The binder, an antibody Fv, covers a patch of strands and loops on an SMI1/KNR4 family protein from Stutzerimonas nitrititolerans, where aromatic and aliphatic side chains lie among charged ones. Every structure and binding effect described here is a computational prediction, not a measurement.

Target: MNNWKYAKNNVTEVEIKEVESLSGFLLSDELKKVLIELNNGRPKNNLFDTKKAKGRVFEKLLSINKEDSENIFKTNESLSNQLPENMLALAADPFGNYICINKDQQAFLWLHETSELEATGKTMTGLIDSLYS

Starting binder: VH: QVHLVQSGAEVKEPGSSVTVSCKASGGIIHDRAISWVRQAPGQGLEWMGGIDIFDDTTTSAQRFQGRVTFTADESTTTVYMDLSSLRSDDTAVYYCARGAYYRAPSSGGRLVSVFYSWGQGTLVTVSS VL: EIVMTQSPATLSLSSGERATLSCRASRSVNGGLAWYQQKPGQAPRLLIYDTYRRYTGFSARFAGSGSGTEFTLTISSLQSEDSAIYYCQQQYGDVIATFGQGTKVEIK

Here is the predicted structure of the unmutated complex.
């Protein structure tokens, strides 16, 4: 079992509906549970792979509470001209890149340097369950 | 948003000890690791060691083992470096820095760390 | 221990010229290479990580490349604000951060 620290207990289904409004698509029940339970959290086992590279870093989930400083709403607004349509940034790495999902909950690493997307081949919840050290 | 602020400059006698603090402002510094790097006047950068905030484990560069201690106080969001048995060649600017871990693609799972956020530095001068 | 050797010690160029900074490791670097920029009186800033990826906040004029024991930082059109000392850093396992001795870049 992964250990998560600094998760905030400050969100409910209300915030989930705001996320769905932001993204324009519904989230799976599995992902909603993760976002509520682990809001703003940072995982101890924090490495993941993309189809192009091993050992990418999952630093933290962005907060889905708009009153928190590192929240999904400000982040996605700042990326609005850079992310493809129907992509939602949910998590950050330490280098200015973001882990994003599409409407099918598939996870991608968006690279700020090139605006490339690196597919993980997993859903966001599958990615989170597969984080390693 | 999260800035590292270090304690002020110190002037010390040989044989004494110094404590340099590193405090987060605007948030929590408990994201992974805090490292310490020093720079003697006119010289390059020298990694001293650090502390993994997640479980308080520490690592010291071998040349400082036995003289350096790293601690964290979560209640004040502050990390400390204590260096003992000071000598004149310990005169340097001491930096704290936030690190990151990632697995290098070609190394088969070795952890690596880079320092993406640095404090302003603390000059420690040891009398000659 | 890995020794990181940078060359040249000082690189003095005109504005707009291409700067090429070299970093050589005493044995093969498997964990990637970082570059830092340090201006006088300031802390270092992370510039390049994982050999070629730019940290946020730096212009595309900066590019990293290399593998094995040989690595390069290139500044494609040198500007006055690029005057600084540049350090490379190799990491290996849990004991980290062997730095090169630095290359000073200055504008003629």
């Amino acid at each position: 079992m992964n250990n998560w620290k600094y998760a905030k207990n400050n969100v409910t289904e209300v915030e989930i509906k705001e996320v769905e409004s932001l993204s324009g698509f519904l989230l799976s029940d599995e992902l909603k549970k993760v976002l509520i339970e682990l809001n703003n959290g940072r995982p101890k086992n924090n490495l993941f792979d993309t189809k192009k590279a091993k050992g990418r870093v999952f630093e933290k989930l962005l907060s889905i509470n708009k009153e928190d400083s590192e929240n999904i709403f400000k982040t996605n607004e700042s990326l609005s001209n850079q992310l493809p349509e129907n992509m939602l940034a949910l998590a950050a790495d330490p280098f200015g890149n973001y882990i994003c999902i599409n409407k099918d909950q598939q996870a991608f690493l968006w690279l700020h340097e090139t605006s490339e997307l690196e597919a993980t081949g997993k859903t966001m919840t599958g990615l989170i369950d597969s984080l390693y050290s | 948003q999260v800035h590292l602020v270090q304690s002020g400059a110190e002037v010390k006698e040989p044989g004494s000890s110094v404590t340099v603090s590193c405090k987060a402002s605007g948030g929590i510094i408990h994201d992974r690791a805090i490292s310490w790097v020093r720079q003697a006047p006119g010289q390059g950068l020298e990694w001293m060691g650090g502390i993994d905030i997640f479980d308080d484990t520490t690592t010291s560069a071998q040349r400082f083992q036995g003289r350096v201690t790293f601690t964290a106080d979560e209640s004040t969001t502050t990390v400390y470096m204590d260096l003992s048995s000071l000598r004149s060649d310990d005169t340097a600017v001491y930096y704290c820095a936030r690190g990151a871990y990632y697995r290098a693609p070609s190394s088969g799972g070795r952890l690596v760390s880079v320092f993406y956020s640095w404090g302003q530095g603390t000059l420690v001068t040891v009398s000659s | 221990e890995i020794v990181m050797t940078q060359s040249p010690a000082t690189l003095s160029l005109s504005s707009g010229e291409r700067a090429t900074l070299s970093c050589r490791a005493s044995r093969s670097v498997n964990g990637g290479l970082a570059w830092y920029q340090q201006k006088p009186g300031q802390a270092p800033r992370l510039l390049i990580y994982d050999t070629y990826r730019r940290y946020t906040g730096f212009s595309a004029r900066f590019a990293g490349s290399g593998s094995g024991t040989e690595f390069t930082l290139t500044i494609s059109s040198l500007q006055s604000e690029d005057s600084a000392i540049y350090y490379c850093q190799q990491q290996y396992g849990d004991v980290i951060a062997t730095f090169g001795q630095g290359t000073k870049v200055e504008i003629k």

Numbering is sequential along each chain, and binder residues are marked VH or VL. Each trial alters the working design, the best one so far.

## Trial 1

Q: VH Tyr116 rests on target Pro94, while VL Tyr49 lies against target Phe95 and hydrogen-bonds to Asn97. Is VH Tyr116Trp + VL Tyr49Arg a predicted improvement or regression?

A: A large regression, with no reliable bound structure. Tryptophan may crowd the site, or arginine may poorly replace a ring beside Phe95; the two effects cannot be separated.

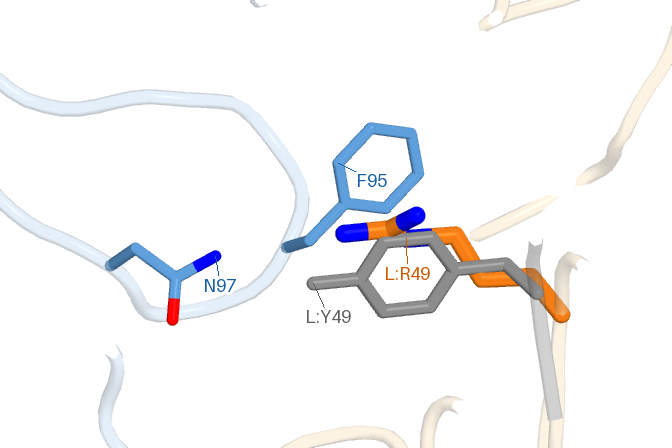
VL Tyr49Arg near target Phe95 and Asn97, with the old side chain gray, the new one orange and target residues blue. Only one of the repeated predictions is pictured each time, with dashes for its possible hydrogen bonds; the text goes by what most predictions agree on, which may be fewer bonds.

## Trial 2

Q: VH Tyr101 only grazes target Leu47 and Val57. Does VH Tyr101Phe loosen the predicted hold?

A: No, it is about the same, and the working design stays. Phenylalanine brushes those residues and Asn46, so the hydroxyl seems dispensable.

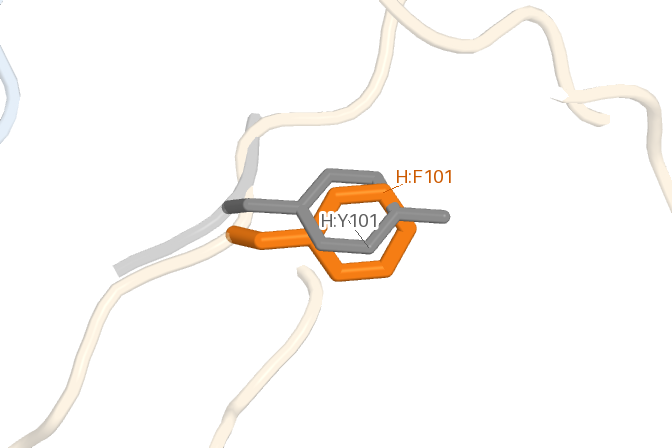
VH Tyr101Phe, with no target residue close enough to draw.

## Trial 3

Q: Neither VH Ile28 nor VH Ser113 keeps contact with the target. Would VH Ile28Thr + VH Ser113Val be expected to bind more weakly or more strongly?

A: More strongly, and both substitutions are carried forward. The new residues make no lasting target contact either, so any explanation, such as better loop support, is conjecture.

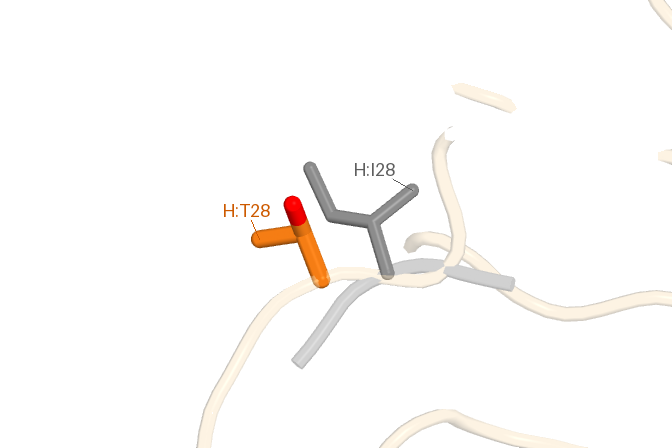
VH Ile28Thr, with no target residue within drawing range.

## Trial 4

Q: VH Ala100 sits against target Pro94 and Phe95, VH Tyr101 skims Leu47 and Val57, and VL Arg53 faces the like-charged target Arg56. Does VH Ala100Val + VH Tyr101Glu + VL Arg53Pro improve or worsen predicted binding?

A: It worsens it. VH Val100 additionally reaches target Val57, and the charge repulsion goes, but VH Glu101 brings an acid near hydrophobic side chains and proline may strain CDR-L2. No single cause is isolated.

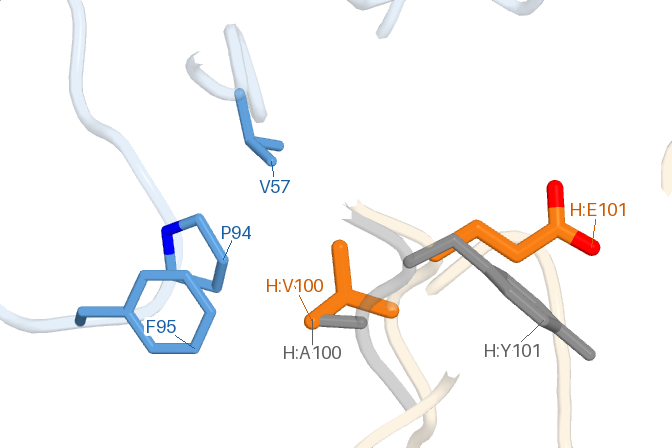
VH Ala100Val + VH Tyr101Glu near target Val57, Pro94 and Phe95.

## Trial 5

Q: VH Ile53 makes a backbone hydrogen bond with target Lys5. Does VH Ile53Leu weaken the modelled grip?

A: No, the grip firms, and leucine joins the working design. The bond persists, and VH His30 now leans on target Arg42. VH Arg32 and Arg98 no longer sit close to the like-charged target Lys44 and Arg42, respectively, which perhaps outweighs losing the salt bridge from VH Asp55 to Lys44.

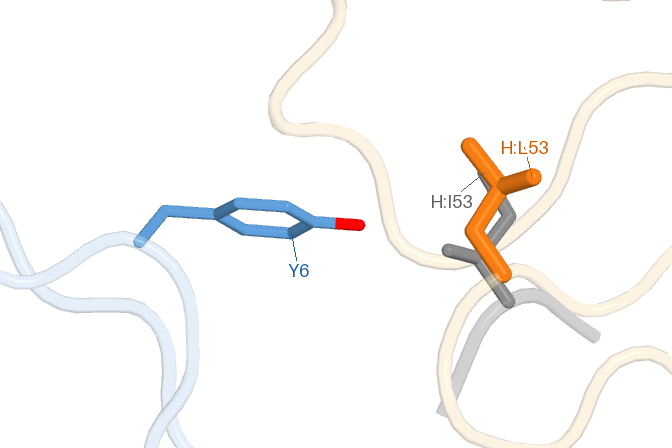
VH Ile53Leu beside target Tyr6.

## Trial 6

Q: VH Leu53 bonds to target Lys5. VH Arg103 touches target Leu47 and hydrogen-bonds to the Gly55 and Ser133 backbones, while VL Arg54 bonds to target His112 and salt-bridges Glu113. Would VH Leu53Tyr + VH Arg103Tyr + VL Arg54Gln be predicted weaker or stronger?

A: Far weaker, and the binder sits differently. VH Tyr53 meets target Arg42, VH Tyr103 makes a backbone bond with target Asn46, and VL Gln54 has no stable partner. Disturbing several anchors at once probably undoes the original fit.

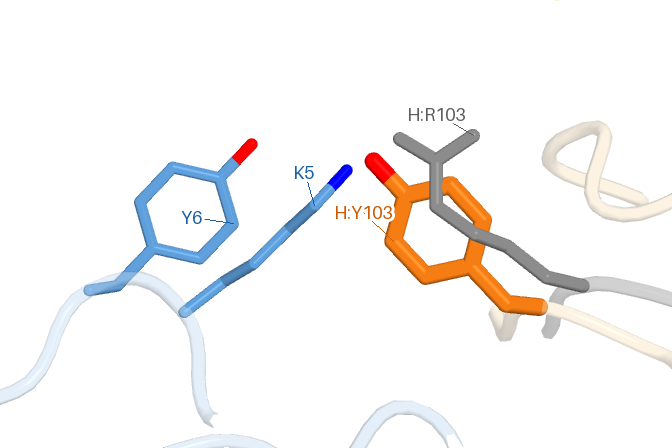
VH Arg103Tyr near target Lys5 and Tyr6, with the old binder laid onto the new pose.

## Trial 7

Q: VH Tyr116 now hydrogen-bonds to target Glu59 besides covering Pro94, and VL Arg54 engages target His112 and Glu113. Is VH Tyr116Met + VL Arg54Lys a computed step forward or back?

A: A step back. Methionine still covers Pro94 but has no hydroxyl for Glu59. Lysine keeps the Glu113 salt bridge without the His112 bond, and VL Leu46 and Thr56 leave target Phe95. Either substitution could be responsible.

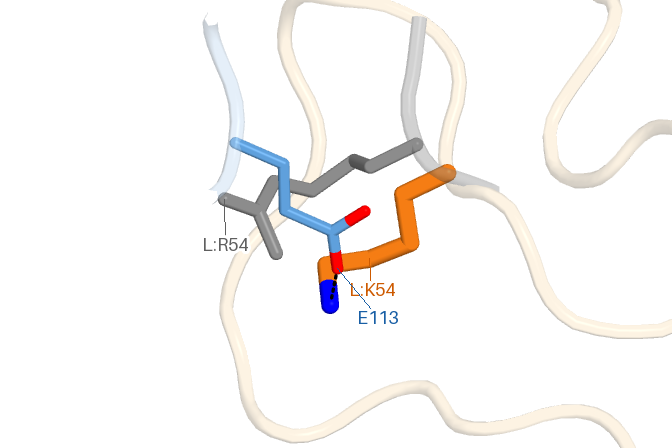
VL Arg54Lys beside target Glu113.

## Trial 8

Q: VH Asp31 lies near another acid, target Glu59, and VL Tyr55 presses on target Phe95. Does VH Asp31Ile + VL Tyr55Met reduce the predicted hold?

A: Yes. Isoleucine removes the repulsion but merely brushes target Tyr6, and methionine still meets Phe95. Elsewhere, VH Phe54 loses its Lys5 bond and Arg42 contact, and VH Tyr102 leaves Phe95, which may account for the decline.

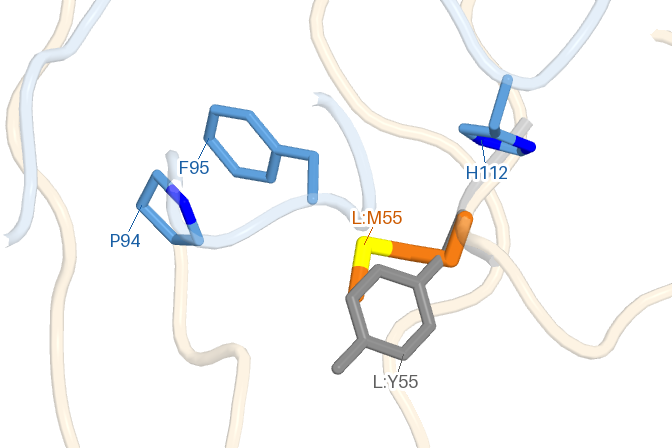
VL Tyr55Met near target Pro94, Phe95 and His112.

## Trial 9

Q: VH Tyr101 lightly touches target Leu47 and Val57, VL Tyr55 meets target Phe95, and VL Ala97 has no regular partner. Should we expect weaker or stronger binding from VH Tyr101Pro + VL Tyr55Phe + VL Ala97Pro?

A: Weaker. Contacts at these positions are unchanged, though VH Phe54 slips off target Arg42. The prolines may distort their loops, or the missing VL Tyr55 hydroxyl may matter.

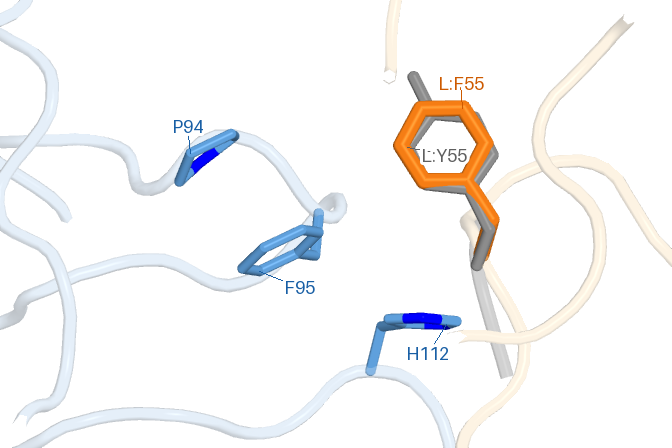
VL Tyr55Phe near target Pro94, Phe95 and His112.

## Trial 10

Q: VH Leu53 holds target Lys5 through a backbone bond. Is VH Leu53Tyr alone a predicted gain or loss?

A: A loss. Tyrosine makes no persistent contact, and neighbouring VH Phe54 loses both its Lys5 bond and its Arg42 contact. The ring is probably too bulky where isoleucine and leucine both preserve the backbone bonding.

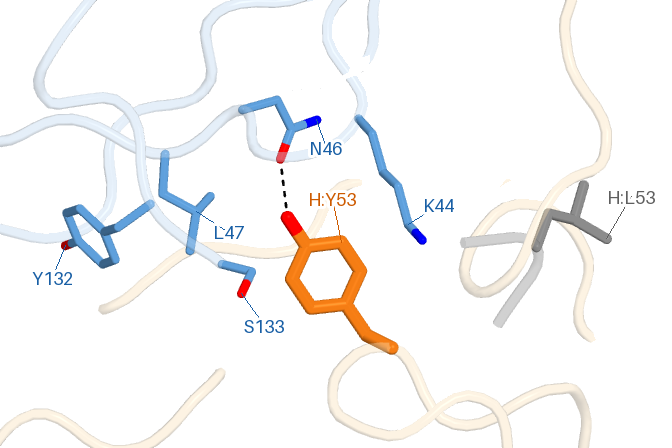
VH Leu53Tyr with target Lys44, Asn46, Leu47, Tyr132 and Ser133, the old binder laid onto the new pose.

## Trial 11

Q: VH Val114 touches target Phe95. VL Thr56 bonds to the Phe95 backbone and nestles against Phe95, Gly96 and His112. Does VH Val114Thr + VL Thr56Asn loosen the modelled hold?

A: Yes, despite added salt bridges elsewhere. VH Thr114 still meets Phe95, while VL Asn56 leaves it, keeping Gly96 and gaining a backbone bond with His112. More polar surroundings probably suit the Phe95 ring less well.

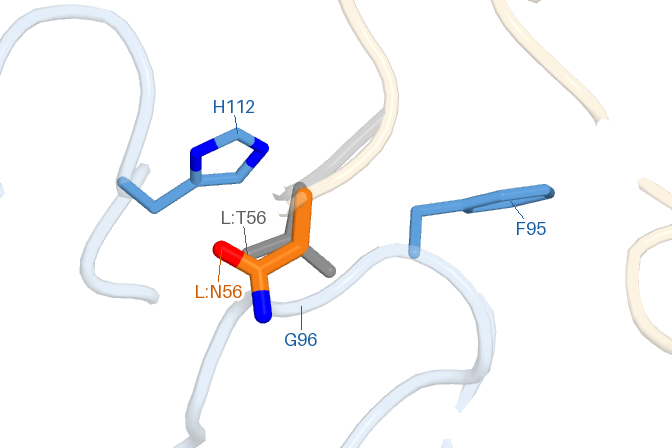
VL Thr56Asn near target Phe95, Gly96 and His112.

## Trial 12

Q: VL Arg54 makes backbone bonds with target His112 and Glu113, and a salt bridge to the latter. Would VL Arg54Lys alone be predicted to bind less tightly or more?

A: Less tightly. Lysine retains these contacts, but VL Thr56 loses its bond and packing with target Phe95, much as in trial 7. Charge alone seems insufficient; arginine's longer reach and broad tip may position the neighbouring backbone better.

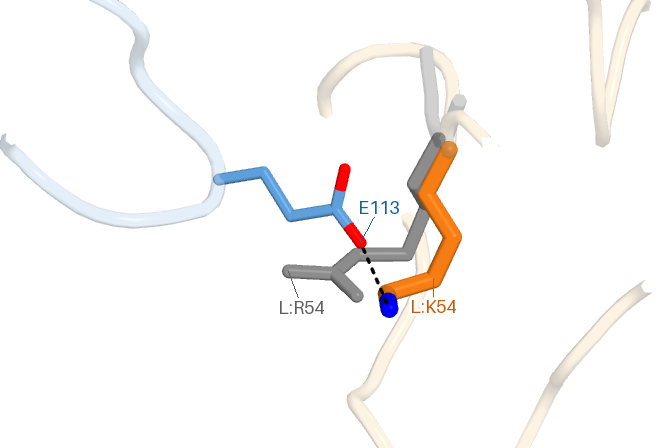
VL Arg54Lys on its own, beside target Glu113.

## Trial 13

Q: VH Gly99, VH Ser106 and VL Ile96 all lack consistent target contacts. Does VH Gly99Ala + VH Ser106Gly + VL Ile96Pro advance or set back predicted binding?

A: It advances it, and all three enter the working design. None gains a lasting contact. They may favor the bound shapes of CDR-H3 and CDR-L3, but their individual contributions are unknown.

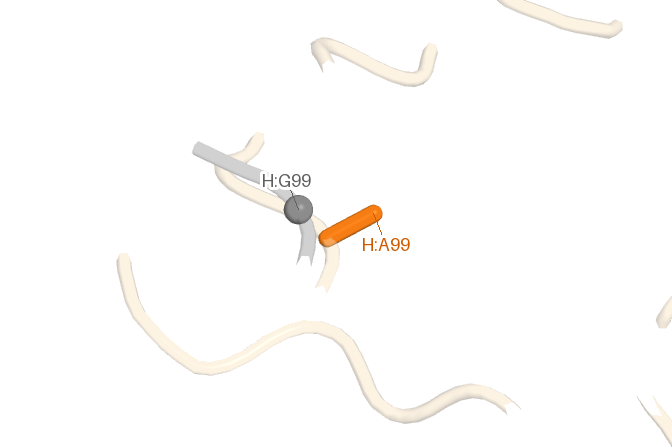
VH Gly99Ala, with no target residue near enough to show.

## Trial 14

Q: VH His30 lies on target Tyr6 and makes a backbone bond with Arg42. VL Arg53 is near target Arg56, and VL Ala97 is not steadily engaged. Does VH His30Phe + VL Arg53Ser + VL Ala97Pro reduce the computed grip?

A: Yes. Phenylalanine keeps histidine's contacts, serine removes a repulsion, and VH Gly26 and Ile29 gain contacts. VH Arg98 again approaches the like-charged target Arg42, but the contacts offer no clear explanation.

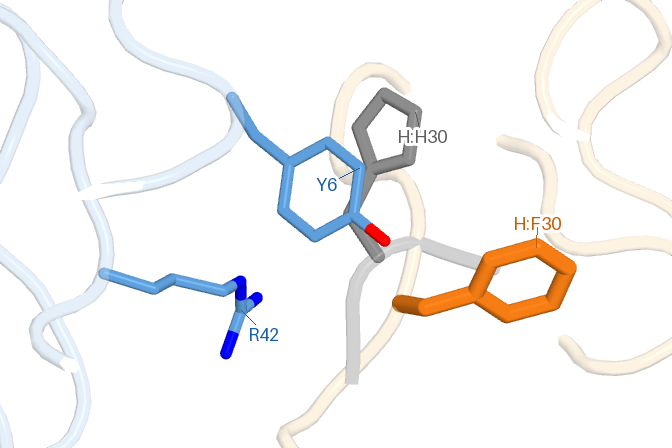
VH His30Phe beside target Tyr6 and Arg42.

## Trial 15

Q: VL Arg53 sits near the positive charge of target Arg56. Would VL Arg53Ser alone make predicted binding weaker or stronger?

A: Probably neither, so the working design stands. Serine only grazes target Glu113, and the repulsion apparently costs little. Trial 14's decline therefore more likely involves its other substitutions.

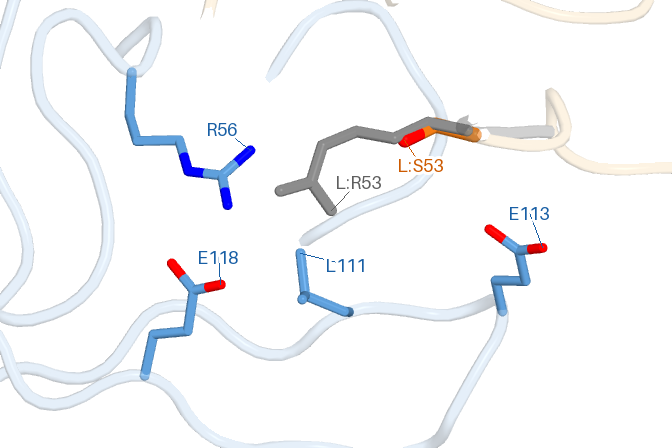
VL Arg53Ser near target Arg56, Leu111, Glu113 and Glu118.

## What the target wants

The best design comes from trial 13 and carries VH Ile28Thr + Ile53Leu + Gly99Ala + Ser106Gly + Ser113Val with VL Ile96Pro. Its interface is confidently modelled, and its predicted binding is far better than the starting binder's.

Final binder: VH: QVHLVQSGAEVKEPGSSVTVSCKASGGTIHDRAISWVRQAPGQGLEWMGGIDLFDDTTTSAQRFQGRVTFTADESTTTVYMDLSSLRSDDTAVYYCARAAYYRAPGSGGRLVVVFYSWGQGTLVTVSS VL: EIVMTQSPATLSLSSGERATLSCRASRSVNGGLAWYQQKPGQAPRLLIYDTYRRYTGFSARFAGSGSGTEFTLTISSLQSEDSAIYYCQQQYGDVPATFGQGTKVEIK

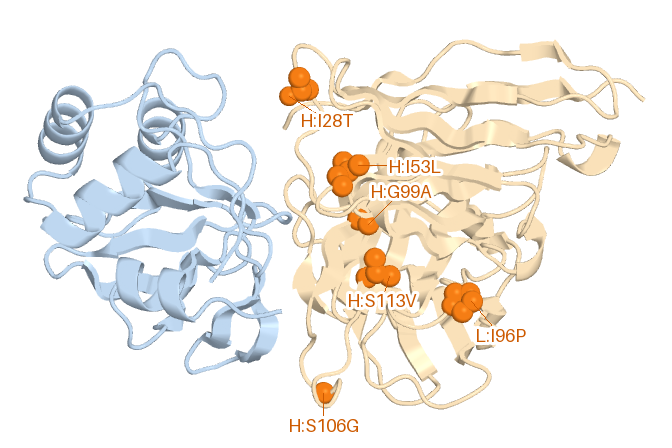
The final complex, with the target pale blue, the binder pale orange and side chains that differ from the start as orange spheres.

The predictions favor enclosing target Pro94 and Phe95 with aromatic and small or aliphatic side chains: VH Ala100, Tyr102, Val114 and Tyr116, and VL Leu46, Tyr49, Tyr55 and Thr56. VH Tyr116 and VL Tyr49 also hydrogen-bond to target Glu59 and Asn97, respectively. Evidence here comes from combined substitutions or from contacts alone.

Around that core, they favor arginine over lysine at VL 54, facing target Glu113, and leucine over isoleucine or tyrosine at VH 53, beside VH Phe54 and its contacts with target Lys5 and Arg42 through Lys44. The best model also keeps VH His30 on target Tyr6 and VH Arg103 bonded to the target backbone. VH 101 tolerates phenylalanine and VL 53 serine, and residues outside the contact surface can bring predicted gains.

The predictions argue against bulk at VH 53, disturbing the cage around target Phe95, replacing several anchors together, and assuming that an extra contact or one less repulsion means tighter binding.